Mutations in an antibody Fv modelled against a Tegunavirus anti-restriction nuclease

The target was the anti-restriction nuclease of Tegunavirus: MNKHLSILNELKACAEKDVNNSAWDIWFRGQYLGYIHKTDGQYMCLTVIDMPRVSMVKTNYNSAIYQFVALAYVTESLRANSFKTDNEFKRWGLSKKPSLLAKIKG

The starting Fv, with heavy (HC) and light (LC) chains each numbered sequentially, was: VH: QVQLVQSGAEVKKPGASVKVSCKASGYTFTNYQMHWVRQAPGQGLEWMGYINAYYGDTEYNQKFKDRVTMTRDTSTSTVYMELSSLRSEDTAVYYCARLSSGKRILDYWGQGTLVTVSS VL: DVVMTQSPLSLPVTLGQPASISCRSSQSVLGPNGNNLLHWFQQRPGQSPRRLIYKVSNRDSGVPDRFSGSGSGTDFTLKISRVEAEDVGVYYCSQTLLYPITFGGGTKVEIK

Predicted starting complex, target first:
């Protein structure tokens, strides 16, 4: 199975929709990654460690949740390279280190 | 169906250690955090900490950080909580509880393990 | 730490009458997606806590519709519209935004 498809399937399995609105919290391996909010047919993605925290707008749910595959890779890379995360990264999957993603991506 | 089954009651003397197990079934063990909450007789609920089942890293309540250790075994889907240097005030029912993903609530609880510390 | 304050601590109620339980947090429990991470548990005598309501007002599966939750800011309320005998127990509010996860002191509901 393609590694991206495997990660995507894990993300979909743990995503849960709010009862009263079109919002999904996205989790990966016990780590909170962010959320998707549907408004007026558009899917807005907000990630916990992506900078800027400006939402990415997508036209369908599959495209929206796919944005979190890259974040899942970053999360794995941070742990695999012994890059230490502070208490804010572990706090319900939130991080206030905008540079963490930039350091891994490039 | 999700189940959390804990090890049996324990009686300990002050200064000893206790290790409580929590075996999970009915879900993908490594996708969820496992939390521990205790309840002294006639008292409320007190959060002790959690372990990430995939990575094994932990976060402890500062009250217990020098005495508590949480571990897991992914091959048996089991979490362990060990509390050392026991005191009489550690007499309590100890619960494991799974944190749901999207709802962010402790959604499934074990049956509880009574640990009695008496001299 | 987020301090969760419940009142009353003891609530004797006549069968069929309403009950109301207050929970106040010492600071905001608003999560990143705009939902307050404030929950209610029921603990019947001799049992483990049972999830009741999550994110202020969402009833968990199998929870009777006589239970409802409301609130905003730091003030939250659990209501039972018509108390039944099986509702006896201790009710806890809890927040899951910040570690340590904290619980209210509990409200013991009894039939008088």
């Amino acid at each position: 199975m393609n590694k991206h498809l495997s990660i995507l399937n894990e993300l979909k399995a743990c995503a849960e929709k709010d009862v009263n609105n079109s919002a999904w919290d996205i989790w990966f391996r016990g780590q909170y990654l962010g959320y998707i909010h549907k408004t007026d047919g558009q899917y807005m993605c907000l990630t916990v460690i992506d900078m800027p925290r400006v939402s990415m707008v997508k036209t369908n749910y599959n495209s929206a949740i796919y944005q979190f595959v890259a974040l899942a890779y970053v999360t794995e890379s941070l742990r695999a390279n012994s890059f230490k995360t502070d208490n804010e990264f572990k706090r319900w999957g939130l991080s206030k280190k905008p540079s963490l993603l930039a350091k891994i991506k490039g | 169906q999700v189940q959390l089954v804990q090890s049996g009651a324990e009686v300990k003397k002050p200064g000893a250690s206790v290790k409580v197990s929590c075996k999970a079934s009915g879900y993908t063990f490594t996708n969820y955090q496992m939390h521990w909450v205790r309840q002294a007789p006639g008292q409320g609920l007190e959060w002790m900490g959690y372990i990430n089942a995939y990575y094994g890293d932990t976060e402890y309540n500062q009250k217990f950080k020098d005495r508590v250790t949480m571990t897991r075994d992914t091959s048996t889907s089991t979490v362990y909580m060990e509390l050392s240097s026991l005191r009489s005030e550690d007499t309590a029912v100890y619960y494991c509880a799974r944190l749901s993903s999207g709802k962010r609530i402790l959604d499934y609880w074990g049956q509880g393990t009574l640990v009695t510390v008496s001299s | 730490d987020v301090v969760m304050t419940q009142s009353p601590l003891s609530l004797p109620v006549t069968l069929g009458q309403p009950a109301s339980i207050s929970c106040r947090s010492s600071q905001s429990v608003l999560g990143p997606n705009g939902n307050n991470l404030l929950h209610w548990f029921q603990q019947r005598p001799g049992q483990s806590p049972r999830r009741l309501i999550y994110k202020v007002s969402n009833r968990d599966s199998g929870v009777p519709d006589r239970f409802s939750g409301s609130g905003s800011g730091t003030d939250f309320t659990l209501k039972i519209s018509r108390v039944e005998a099986e509702d006896v127990g201790v009710y806890y509010c809890s927040q899951t935004l910040l570690y340590p996860i904290t619980f209210g002191g509990g409200t013991k509901v009894e039939i008088k």

All structures, and all gains, losses and neutral effects, were computed rather than measured.

The first mutant carried aspartate in place of LC Leu98, a CDR-L3 residue with no steady target contact. The predictions marked it as a winner for binding, and it became the running best. Asp98 formed a salt bridge with target Arg91, suggesting that the acid had found a partner leucine could not use.

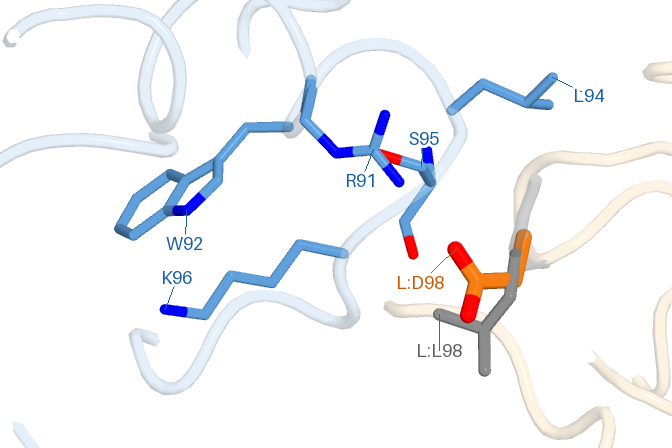
Aspartate in place of LC Leu98 is shown near target Arg91 and Trp92, with the old side chain gray, the new one orange and target residues blue. Each close-up shows one of several predicted models, with close polar atoms joined by dashes; the text goes by what most predictions agree on, which may be fewer bonds.

Phenylalanine was tried in place of HC Asp57, which formed a salt bridge from CDR-H2 to target Arg79. With this mutation, the predicted hold on the target loosened greatly. Phe57 lay against target Gln31 and Lys84, the binder shifted, and the salt bridges from HC Glu59 to target Arg91 and HC Lys103 to target Glu16 disappeared. Despite new contacts elsewhere, the ring was probably too bulky for the original arrangement.

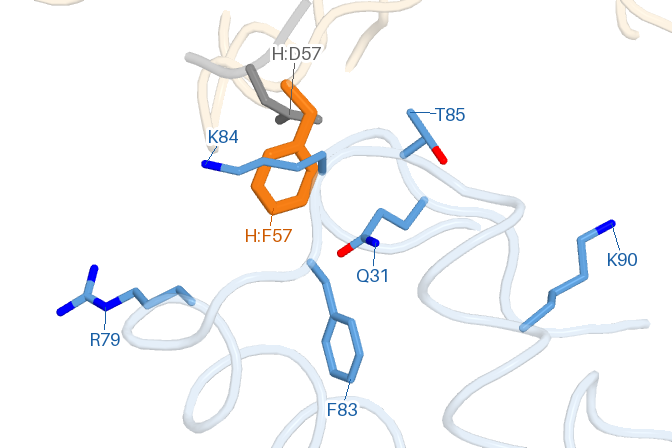
Phenylalanine in place of HC Asp57 is shown with target Gln31, Arg79 and Lys84.

The next mutant had leucine in place of LC Asn58, which rested against target Val19 from CDR-L2. This form was predicted to grip the target far less tightly. Leu58 made no lasting contact, the binder moved, and HC Ser101 lost its hydrogen bond to the backbone of target Cys14. A hydrophobic neighbour might have seemed apt for valine, and the local contacts did not explain so large a loss.

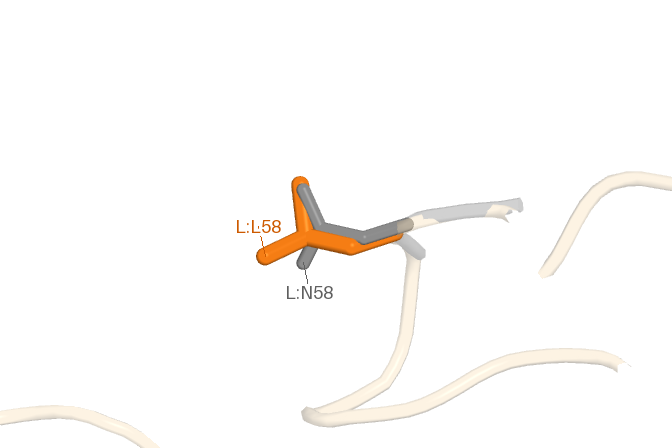
Leucine in place of LC Asn58 is shown with the old binder laid onto the new pose and no target residue close enough to draw.

Aspartate in place of HC Tyr55 was combined with methionine in place of HC Glu59. In CDR-H2, Tyr55 lay against target Arg29, Glu76 and Arg79 and hydrogen-bonded to Glu76, while Glu59 paired with target Arg91. There was reason to expect much weaker binding. In a shifted complex, Asp55 paired with Arg79, HC Asp57 lost that partner, and Met59 had no steady contact. The new salt bridge seemed a poor exchange for the ring, although the mutations could not be separated.

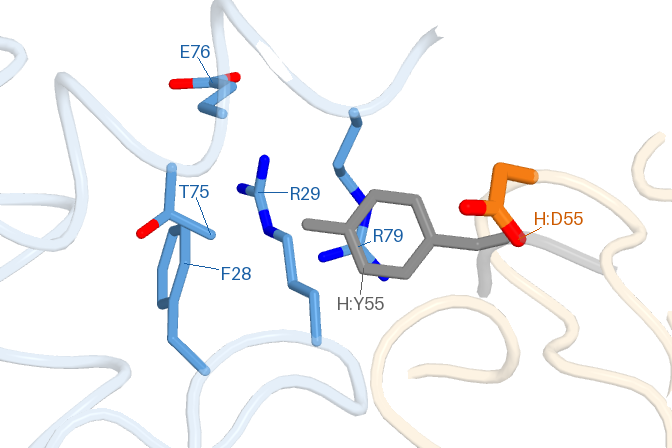
Aspartate in place of HC Tyr55 is shown with target Arg29, Glu76 and Arg79.

Another mutant had tyrosine in place of HC Gly102 (CDR-H3) and phenylalanine in place of LC Leu97 (CDR-L3). Gly102 grazed target Glu16, Asp25 and Trp27, and Leu97 grazed target Leu94 and Ser95. After these mutations, the binder was predicted to hold on far more loosely than the running best. Tyr102 lay along target Glu16, Lys17 and Asp18 and made a backbone hydrogen bond to Glu16, while Phe97 only brushed target Trp92. The neighbouring HC Ser101 and Lys103 lost their bonds to Cys14 and Glu16, so the ring may have disturbed CDR-H3.

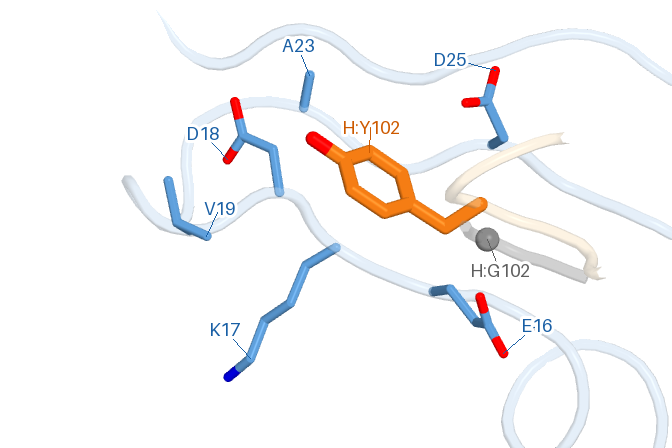
Tyrosine in place of HC Gly102 is shown with target Glu16, Lys17 and Asp18.

Asparagine in place of HC Asp57, the partner of target Arg79, was tried with threonine in place of LC Pro100, a CDR-L3 residue without steady contact. The prediction was a likely better binder, and both mutations entered the running best. The binder shifted, and Asn57 and HC Tyr50 hydrogen-bonded to the backbone of target Gly106, against which Tyr50 and HC Gln33 also packed. These contacts apparently outweighed the salt bridges lost from HC positions 57 and 59. Thr100 made no steady contact, but an indirect contribution remained possible.

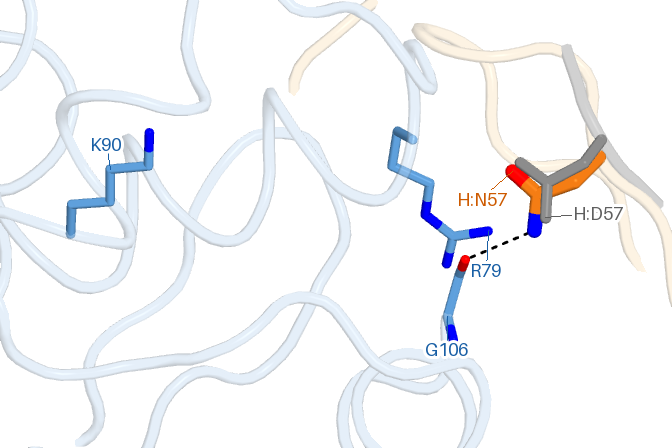
Asparagine in place of HC Asp57 is shown with target Arg79 and Gly106.

Aspartate in place of HC Tyr55 was next paired with tyrosine in place of HC Arg104. Tyr55 now touched target Gln31 as well as its earlier partners, and Arg104 in CDR-H3 lay on target Trp27. The predictions marked this mutant as a heavy loser for binding. Tyr104 still met Trp27, but Asp55 engaged only Arg79, and HC Gln33, Tyr50 and Asn57 lost contacts with Gly106. Removal of Tyr55, common to this and the earlier large loss with Asp55, was the likelier cause, though it was never tested alone.

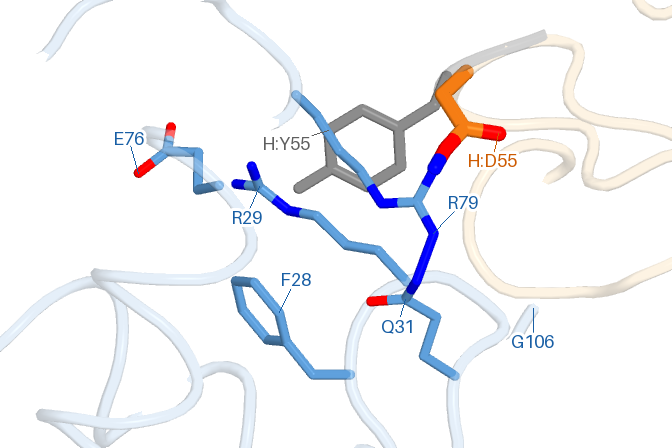
Aspartate in place of HC Tyr55 is shown with target Arg29, Gln31, Glu76, Arg79 and Gly106.

Proline in place of HC Gly102 was combined with lysine in place of LC Asn33. Gly102 now made a backbone hydrogen bond to target Glu16. Asn33, in CDR-L1, hydrogen-bonded to target Asp25, bonded through its backbone to target Asn21, and lay against target Tyr35. With these mutations, the modelled hold loosened. Pro102, lacking an amide hydrogen, merely touched Glu16. Lys33 kept Tyr35 and formed salt bridges with target Asp18 and Asp25, but lost Asn21. Added charge pairing apparently did not repay the lost backbone bonds.

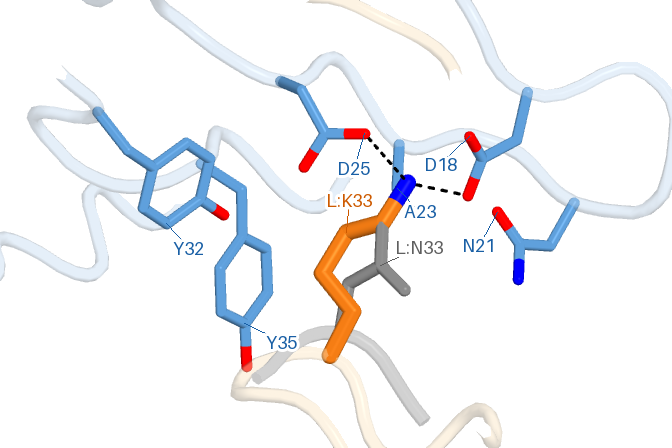
Lysine in place of LC Asn33 is shown with target Asp18, Asn21, Asp25 and Tyr35.

Glutamine was tried in place of HC Thr30, a CDR-H1 residue in glancing contact with target Arg29 and Gly30. This form was predicted to grip about as tightly and was not retained. Gln30 only brushed Arg29, consistent with a peripheral position.

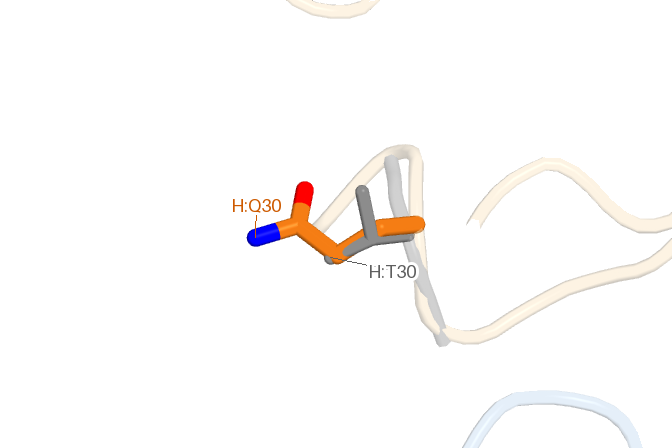
Glutamine in place of HC Thr30 is shown with no target residue close enough to draw.

Arginine in place of HC Lys103, which paired with target Glu16, accompanied isoleucine in place of LC Asn33, the partner of target Asn21, Asp25 and Tyr35. There was reason to expect weaker binding. Arg103 preserved the salt bridge, whereas Ile33 packed against target Tyr32, Tyr35 and Leu46 without the former hydrogen bonds. LC Pro32 also lost its backbone bond to Tyr35. Hydrophobic packing seemed an inadequate substitute for these polar contacts.

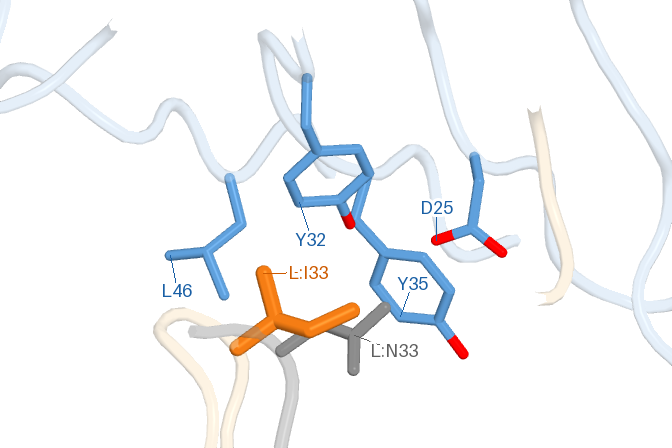
Isoleucine in place of LC Asn33 is shown with target Asp25, Tyr32, Tyr35 and Leu46, the old binder laid onto the new pose.

Serine in place of HC Asn31 was combined with arginine in place of LC Asn35. Asn31 (CDR-H1) touched target Cys14 and shared a main-chain hydrogen bond with target Gly30, while Asn35 (CDR-L1) hydrogen-bonded to target Asp18 and Asn20. After these mutations, the predicted hold was about that of the running best, which stood. Ser31 kept only the Gly30 bond, and Arg35 formed a salt bridge with Asp18 but lost Asn20. Gains and losses, here and elsewhere, may have cancelled.

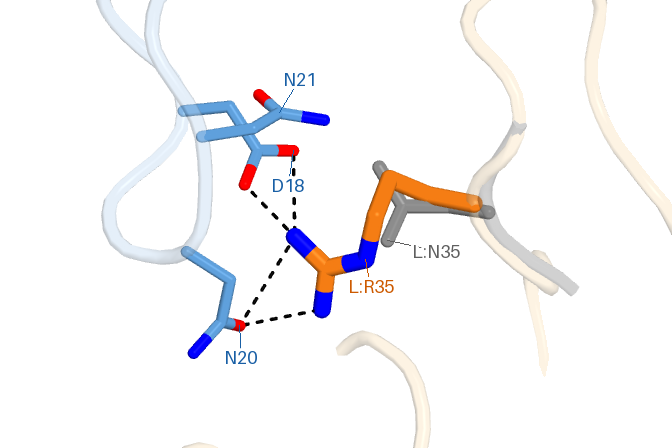
Arginine in place of LC Asn35 is shown with target Asp18, Asn20 and Asn21.

Tryptophan was then tried alone in place of LC Asn33, beside target Asn21, Asp25 and Tyr35. The prediction was a likely poorer binder than the running best. Trp33 kept a hydrogen bond to Asp25 and contact with Tyr35, but the Asn21 bond and the backbone bond from LC Pro32 to Tyr35 were lost. Lysine, isoleucine and tryptophan had all forfeited Asn21, suggesting that the compact asparagine let this loop seat properly.

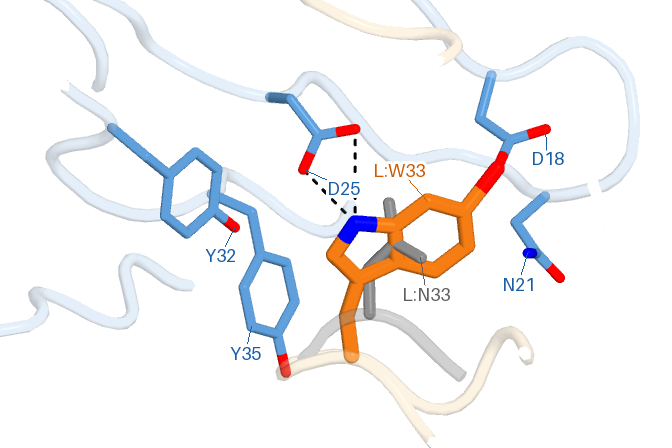
Tryptophan in place of LC Asn33 is shown with target Asn21, Asp25 and Tyr35.

Leucine in place of HC Tyr32 was paired with lysine in place of HC Tyr50. Tyr32 (CDR-H1) grazed target Gly30, and Tyr50 (CDR-H2) packed against target Gly106 and hydrogen-bonded to its backbone. The predictions marked the pair as neutral for binding, and it was set aside. Leu32 had no steady contact, and packing around Gly106 diminished, but Lys50 kept the hydrogen bond. A donor may have mattered more here than a ring.

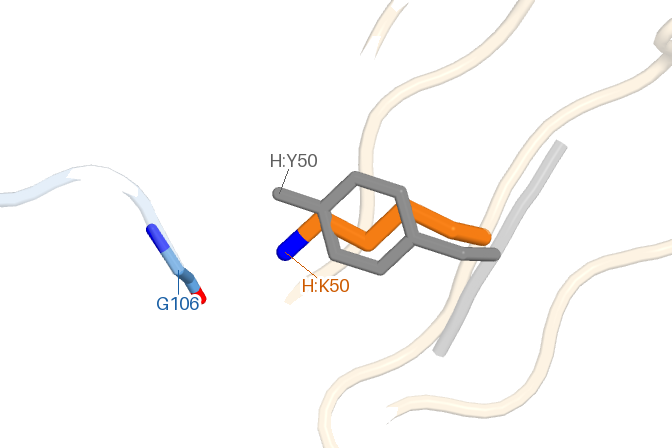
Lysine in place of HC Tyr50 is shown with target Gly106.

Phenylalanine was tried in place of LC Tyr99, which reached from CDR-L3 to target Trp27, Lys105 and Gly106 and hydrogen-bonded to the backbone of target Tyr32. With this mutation, the computed hold was essentially unchanged, and tyrosine was kept. Phe99 lost the hydrogen bond but packed against all of these residues, implying that the hydroxyl was dispensable.

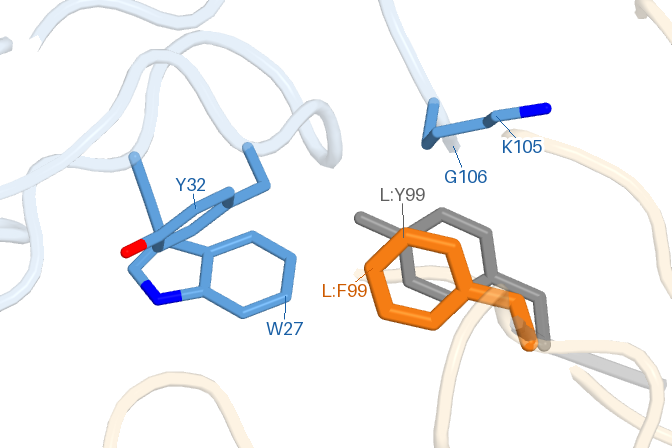
Phenylalanine in place of LC Tyr99 is shown with target Trp27, Tyr32, Lys105 and Gly106.

Isoleucine was tried in place of HC Leu99, a CDR-H3 residue that skimmed target Trp27. This form was predicted to grip about as tightly and was not adopted. Ile99 touched Trp27 just as lightly, so the branching of the side chain probably mattered little.

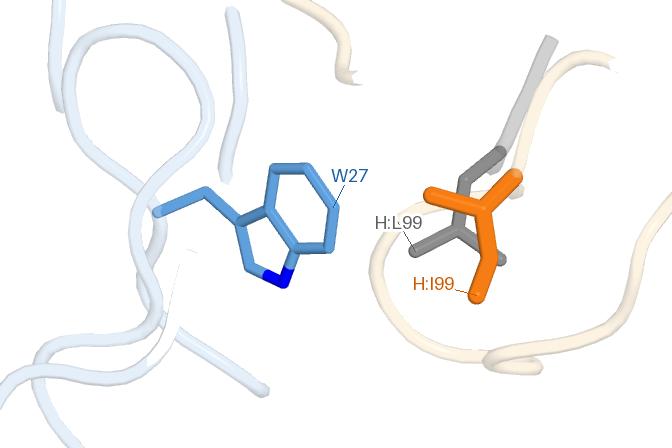
Isoleucine in place of HC Leu99 is shown with target Trp27.

The best design overall carried LC Asp98, HC Asn57 and LC Thr100. It had a confidently modelled interface and was predicted to bind far better than the starting Fv. Its sequence was: VH: QVQLVQSGAEVKKPGASVKVSCKASGYTFTNYQMHWVRQAPGQGLEWMGYINAYYGNTEYNQKFKDRVTMTRDTSTSTVYMELSSLRSEDTAVYYCARLSSGKRILDYWGQGTLVTVSS VL: DVVMTQSPLSLPVTLGQPASISCRSSQSVLGPNGNNLLHWFQQRPGQSPRRLIYKVSNRDSGVPDRFSGSGSGTDFTLKISRVEAEDVGVYYCSQTLDYTITFGGGTKVEIK

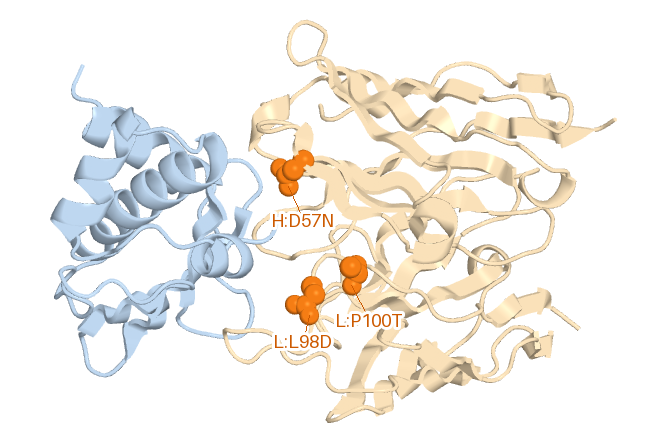
The final complex is shown with the target pale blue, the binder pale orange and side chains differing from the start as orange spheres.

For this target, the predictions favoured tyrosine at HC 55, spanning target Arg29, Gln31, Glu76 and Arg79, and hydrogen-bond donors at HC 50 and 57 facing target Gly106. In CDR-H3 they favoured HC Ser101 and Arg104 against target Trp27, glycine at HC 102, and a basic residue at HC 103 opposite target Glu16. On the light chain they favoured asparagine at positions 33 and 58 and an aromatic ring at 99, while LC Lys55, never varied, paired with target Asp18 and Asp25. Aspartate was preferred at LC 98, although its salt bridge was not among the final contacts.

The predictions argued against a bulky ring at HC 57, leucine at LC 58 and each replacement of LC Asn33. From paired mutants only, they also argued against aspartate at HC 55 and tyrosine or proline at HC 102. A new salt bridge was not in itself a reliable gain when it came at the cost of existing packing or backbone hydrogen bonds.